# A helical minibinder against a MIF4G domain protein

A single tryptophan, the only one in the target sequence, sits on a helical face among hydrophobic side chains and arginines. The target is MIF4G domain-containing protein B-like from Clupeocephala, and the binder is a 77-residue minibinder. All structures and outcomes here are computed predictions, untested by experiment.

Target: MRLHSVQNCSELFEHLTVSFELSNVIVDQSLKDQIFSREAGRICYTIIQAEAKQTNGNVFRRNLLNRLQQKFKAREETRKRSTQEWVCLVSFICNIFDYLKVKNCLLF

Starting binder: MTREERKRLLKEMKPFARRALRAAEETGNPEAKAKLRALLETLEEVTAGFDEDDDDVDDVIDVAIDIIFSIMEEVDF

Backbone model:
Amino acid sequence: MRLHSVQNCSELFEHLTVSFELSNVIVDQSLKDQIFSREAGRICYTIIQAEAKQTNGNVFRRNLLNRLQQKFKAREETRKRSTQEWVCLVSFICNIFDYLKVKNCLLF
Amino acid sequence: MTREERKRLLKEMKPFARRALRAAEETGNPEAKAKLRALLETLEEVTAGFDEDDDDVDDVIDVAIDIIFSIMEEVDF
Repeated sequence: MRLHSVQNCSELFEHLTVSFELSNVIVDQSLKDQIFSREAGRICYTIIQAEAKQTNGNVFRRNLLNRLQQKFKAREETRKRSTQEWVCLVSFICNIFDYLKVKNCLLF
Repeated sequence: MTREERKRLLKEMKPFARRALRAAEETGNPEAKAKLRALLETLEEVTAGFDEDDDDVDDVIDVAIDIIFSIMEEVDF
């Protein structure tokens, strides 16, 4: 994508905002619904791939991982409060891991 | 969480680790392979010896997730 004007800066800002909000929505929904979390891994992978083709194209990926790490840091409280949320979190992390291109091993 | 729920969760994590290790052995570097082998060994040892304390099982799950995050962060950078 090529930016040519002040309007292009505004469009870039809107894209970054939408990517950030999208990652939040996907994480929140995945922690409530085990069935969705299985499909969410593929959806996240697709979005990460599309984002990587753009300038500044890692906002969704960074926020996704940051949100998951924050949820993981709260795990002791989560395990006491909600077995379902804990299982959803672990399952979602594993499903994202599975759907990330195995190319994480190729980036060397 | 019950003891049986913990066991089931650990067993469900193993296929993910096996798929990742297989792919890393085809094209990955030694450090990523070592992390994935450690992850799989940890999961297999604990699932084989489920006479351990529930807190120990939770610690193993925590270690496994830490390793997974470490690997996923390498993809992004």

Each variant is built on the running best, initially the starting design, and compared with it. Edited residues belong to the binder, and the residues they contact belong to the target.

## N29V + I71Y

Asn29, in a loop, touches target Phe108, while Ile71, on helix 3, lies against Phe97. This variant is thought to leave the binder much less able to bind. Tyr71 keeps Phe97 and reaches Lys101, but Val29 has no steady partner. The lost loop contact or tyrosine's bulk could be responsible.

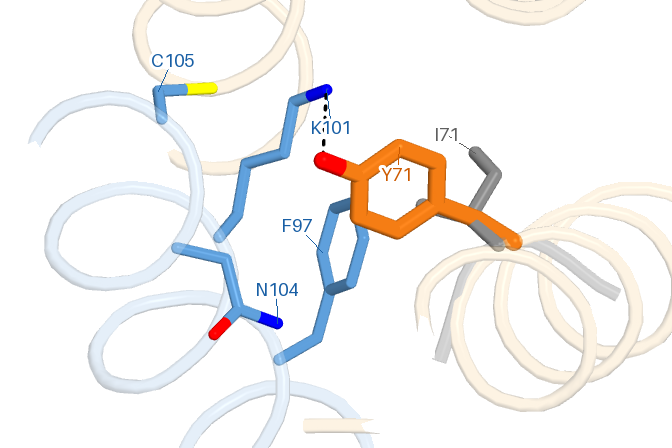
I71Y near Phe97 and Lys101, with the old side chain gray, the new one orange and target residues blue. Here and below, any dashes link polar atoms that lie close in one sampled model; the description keeps to bonds found in a majority of the models.

## M1Y + D62E

Met1 rests on target Thr83 and Trp86; Asp62 touches Phe72 and forms salt bridges with Arg75 and Arg79. According to the structural model, these edits decrease binding. The pose shifts, Tyr1 hydrogen-bonds to Trp86, and Glu62 keeps only Arg79. The longer acid may fit less well between the arginines.

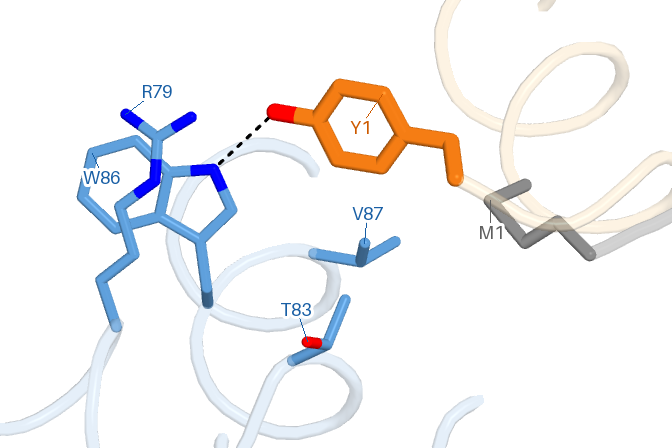
M1Y near Thr83 and Trp86, with the old binder laid onto the new pose.

## A20R + L36K

Ala20 and Leu36, on helices 1 and 2, both touch target Phe97. Predicted binding after these edits is far weaker. No reliable pose emerges, plausibly because long, charged side chains replace nonpolar ones around the ring.

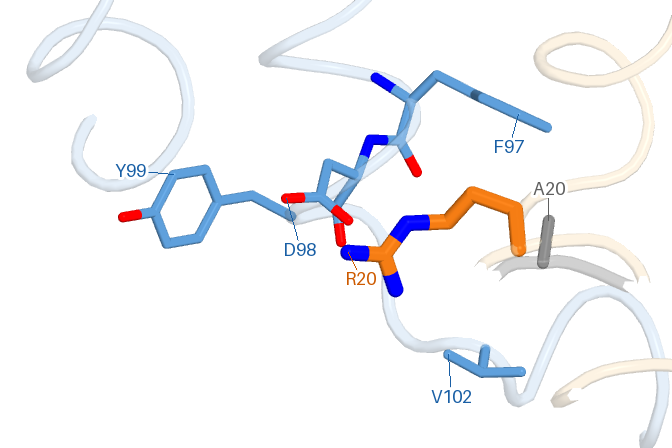
A20R near Phe97 and Asp98, overlaid on the earlier pose.

## G28L + I65M

Loop residue Gly28 has no steady partner, whereas Ile65 meets target Phe72, Trp86 and Val90. The likely effect is that predicted binding gets much weaker. The model cannot place the binder confidently. Losing glycine could strain the loop, or methionine could fit poorly.

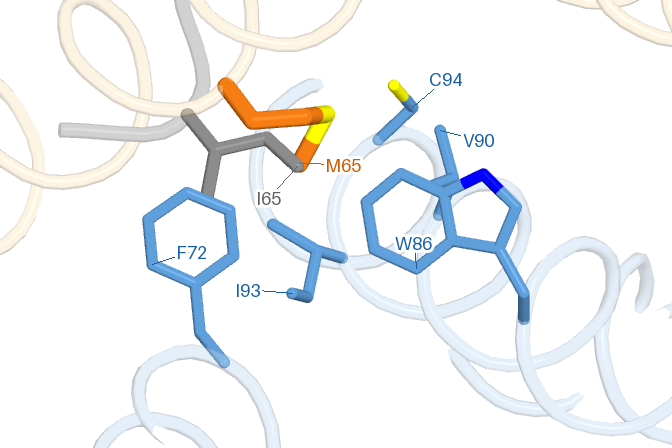
I65M near Phe72, Trp86 and Val90.

## F16Y + D58M

Phe16 lies across target Cys94, Asn95 and Asp98, and Asp58 forms a salt bridge with Arg79. With these edits, the modelled association seems to improve. In a shifted pose, Tyr16 keeps the same partners, while Met58 lies against Arg79 and Trp86. Covering the tryptophan may outweigh the lost salt bridge, though neither edit is isolated. Both are carried forward.

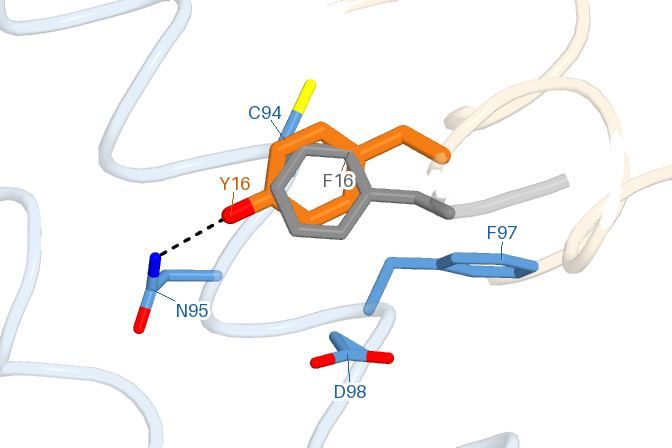
F16Y near Cys94, Asn95 and Asp98.

## R19I + I68Y

Arg19 pairs with target Asp98 and touches Val102; Ile68 sits against Phe97. The variant is predicted to be far less able to bind. It has no dependable pose. Isoleucine cannot supply the salt bridge, and tyrosine may crowd Phe97.

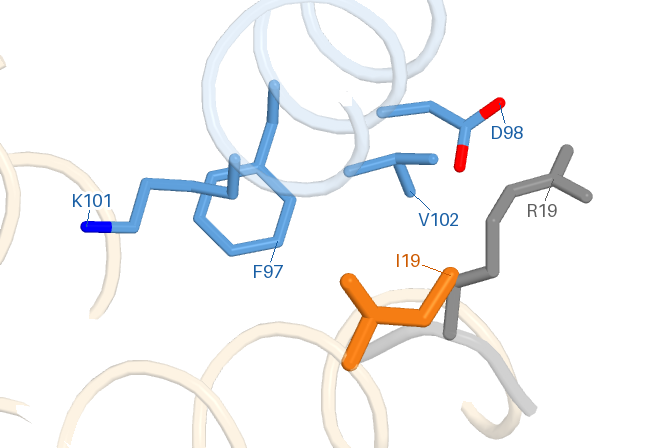
R19I near Asp98 and Val102.

## L9R + Y16F

Leu9 only grazes target Trp86, and Tyr16 covers Cys94, Asn95 and Asp98. According to the model, this pair sharply decreases binding. Placement becomes uncertain. Since the starting design docks with Phe16, the likelier culprit is the charge of Arg9 near a hydrophobic patch.

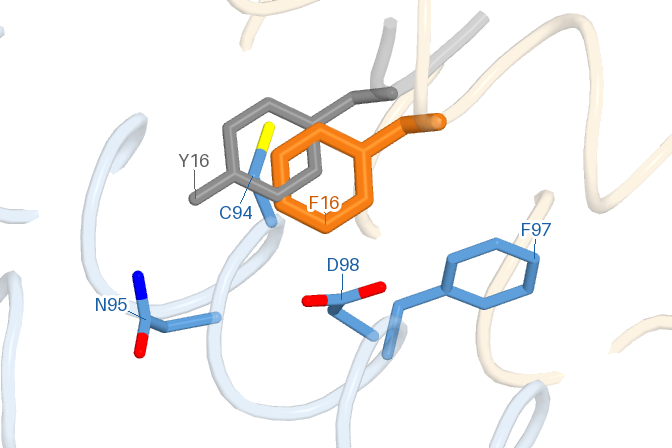
Y16F near Cys94, Asn95 and Asp98, overlaid on the earlier pose.

## E26Q + F69L

Glu26 brushes target Cys105, while Phe69 nestles among Leu68, Gln69, Phe72 and Ile93. Binding is expected to be much weaker after these edits. The pose shifts, and Gln26 stays marginal. Leu69 retains all of the ring's partners but may fill the space between them less completely.

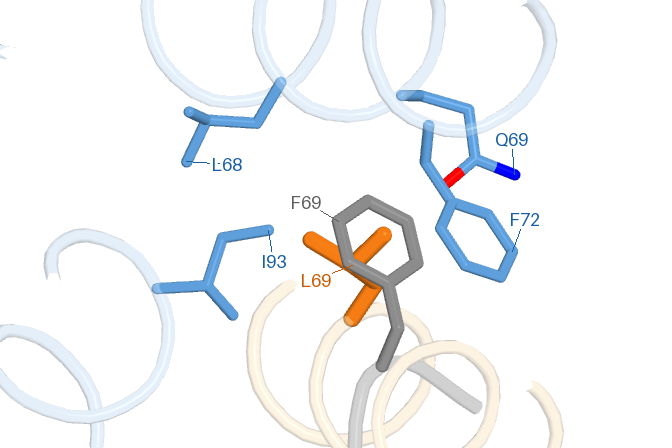
F69L among Leu68, Gln69, Phe72 and Ile93.

## I61K + F77T

Ile61 contacts target Trp86 and Val90, and the terminal Phe77 touches Lys101. The likely effect is a large drop in predicted binding. No convincing complex forms. Burying lysine's charge against those nonpolar residues is probably costly, and losing the terminal ring may contribute.

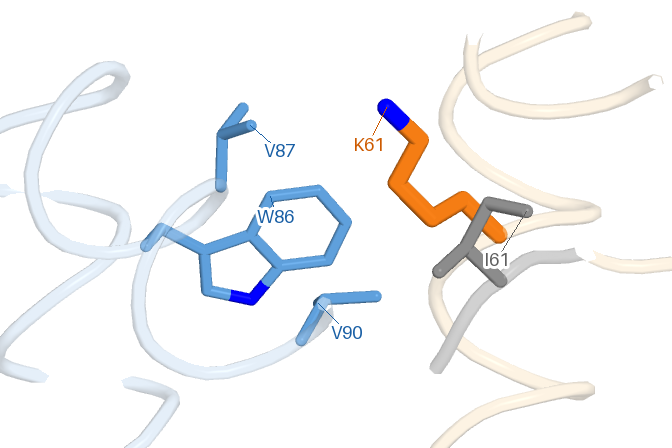
I61K near Trp86 and Val90, overlaid on the earlier pose.

## I65L + F69W

Ile65 now touches target Phe72 and Val90; one helical turn along, Phe69 meets Leu68, Gln69, Phe72 and Ile93. With this pair, the computed association seems to improve. Leu65 adds Ile93, and Trp69 keeps the same neighbors with a larger ring. Together they may fill this hydrophobic surface more fully, offsetting a lost hydrogen bond from binder Glu73 to target Gln69. Both join the running best.

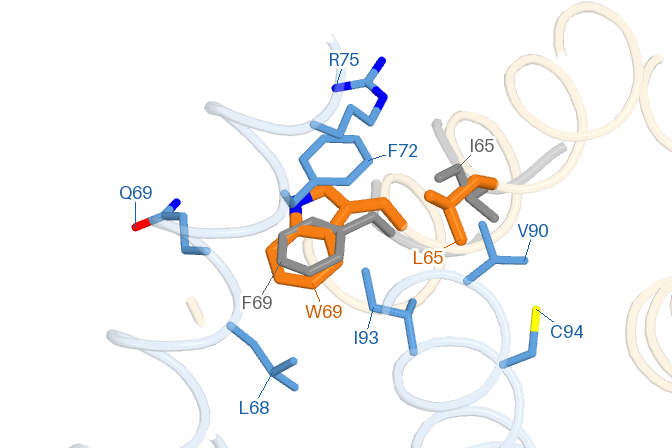
I65L + F69W near Leu68, Phe72, Val90 and Ile93.

## R8E + M72I

Arg8 makes only glancing contact with target Arg38, and Met72 lies against Phe97. The variant is thought, on the model's evidence, to be much less able to bind. Glu8 finds no steady partner. Ile72 keeps Phe97, but the salt bridge from binder Asp66 to target Arg75 disappears.

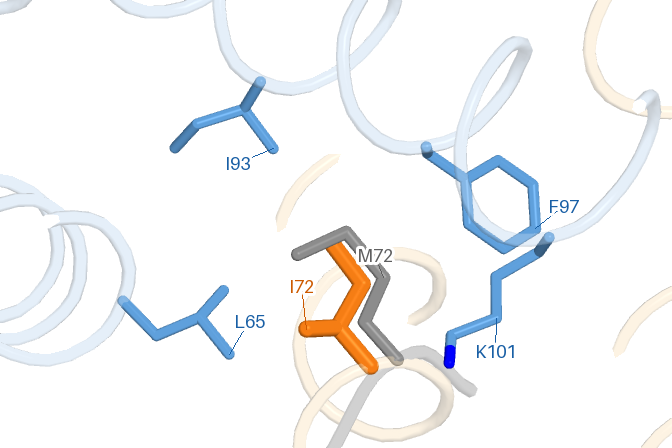
M72I near target Leu65, Ile93, Phe97 and Lys101.

## D66V + M72I

Asp66 pairs with target Arg75, and Met72 again starts against Phe97. According to the model, these edits greatly decrease binding. The pose shifts, Val66 trades the salt bridge for contact with Phe72, and Ile72 keeps Phe97. Both M72I variants fare badly, suggesting that branched isoleucine fits worse than flexible methionine, but both also lose that bridge.

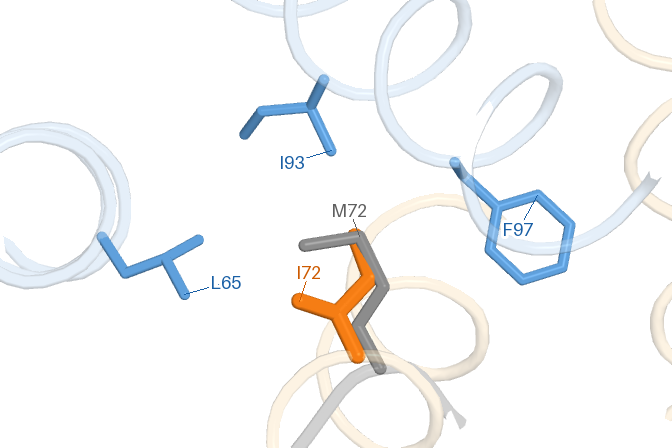
M72I near target Leu65, Ile93 and Phe97.

## I71V + D76S

Ile71 spans target Phe97 and Lys101, while Asp76 is just within reach of Arg61. Predicted binding after these edits is far weaker. Val71 no longer reaches Lys101, and Ser76 has no steady contact. These small losses do not fully explain so large a drop.

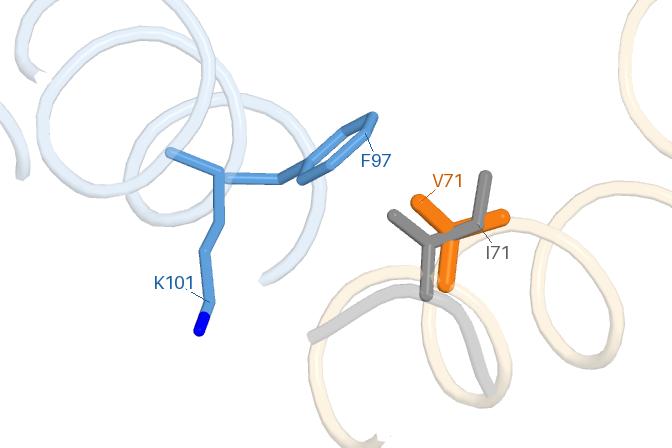
I71V near Phe97 and Lys101.

## E12D + I61V

Glu12 forms a salt bridge with target Arg38, and Ile61 rests on Trp86 and Val90. The likely effect is that predicted binding gets neither stronger nor weaker. Both shorter side chains keep their partners, so chemistry may matter more than length here. The running best is unchanged.

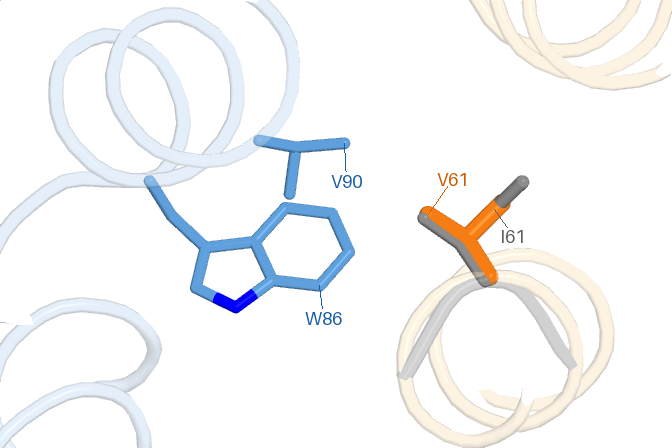
I61V near Trp86 and Val90.

## L65I + W69V

Leu65 touches target Phe72, Val90 and Ile93; Trp69 meets Leu68, Gln69, Phe72 and Ile93. With these edits, the modelled association seems to deteriorate badly. The binder has no settled pose. Earlier designs dock with Ile65, so suspicion falls on valine being too small at position 69.

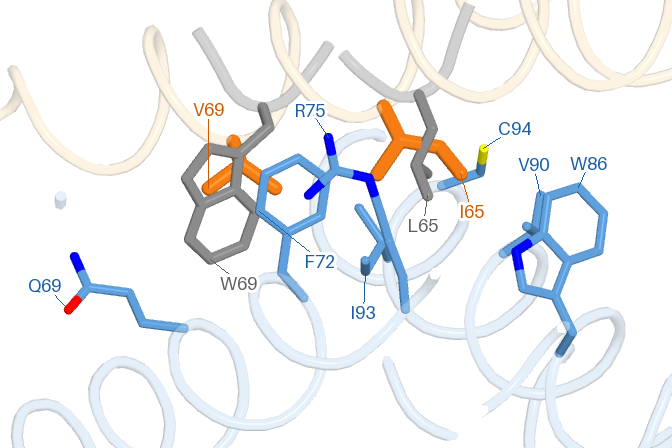
L65I + W69V near Gln69, Phe72, Val90 and Ile93.

## Y16I + I68L

Tyr16 covers target Cys94, Asn95 and Asp98, and Ile68 touches Phe97. This variant is predicted to be about as able to bind. Ile16 exchanges Asn95 for Phe97, and Leu68 adds Cys94, so a ring at position 16 appears dispensable in this pairing. Neither edit is carried forward.

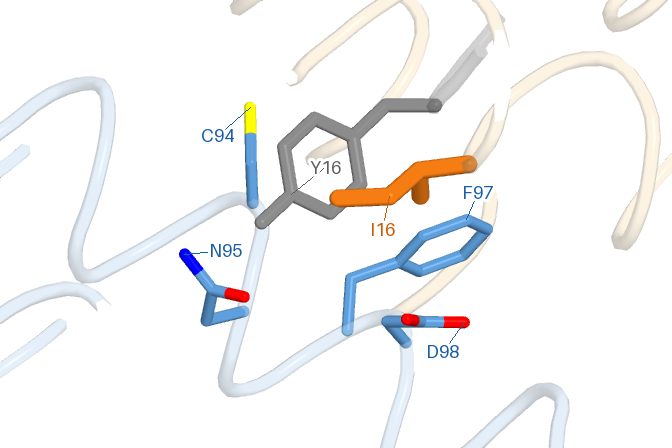
Y16I near Cys94, Asn95, Phe97 and Asp98.

## The final design

The best design overall carries F16Y + D58M + I65L + F69W. It is predicted to bind far better than the starting design, with a confidently modelled interface.

Final binder: MTREERKRLLKEMKPYARRALRAAEETGNPEAKAKLRALLETLEEVTAGFDEDDDDVMDVIDVALDIIWSIMEEVDF

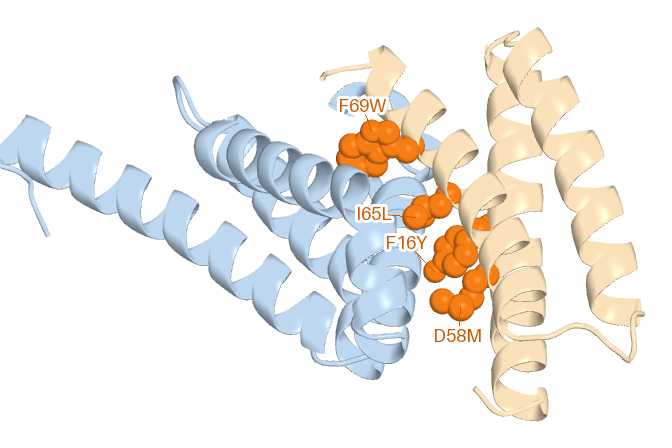
The final complex, with the target pale blue, the binder pale orange and side chains that differ from the start as orange spheres.

## What this target wants

The predictions favor a hydrophobic stripe along binder helix 3: methionine at 58 and isoleucine or valine at 61 over target Trp86, leucine at 65 against Val90 and Ile93, and a large aromatic at 69 beside Phe72. Around target Phe97, they favor alanine at binder position 20, isoleucine or leucine at 68, isoleucine at 71 and methionine at 72. Position 16 accepts tyrosine or, alongside Leu68, isoleucine.

Charge is favored at the rim, where binder Asp62 and Asp66 meet target Arg75, Asp55 and Asp59 meet Arg79, an acid at 12 meets Arg38, and Arg19 meets Asp98.

The predictions argue against adding charge at binder positions 9, 20, 36 or 61, shrinking 69, placing tyrosine at 68 or 71, and removing the salt bridges at 19 or 66. Because every variant pairs two edits, each single-position preference remains an inference.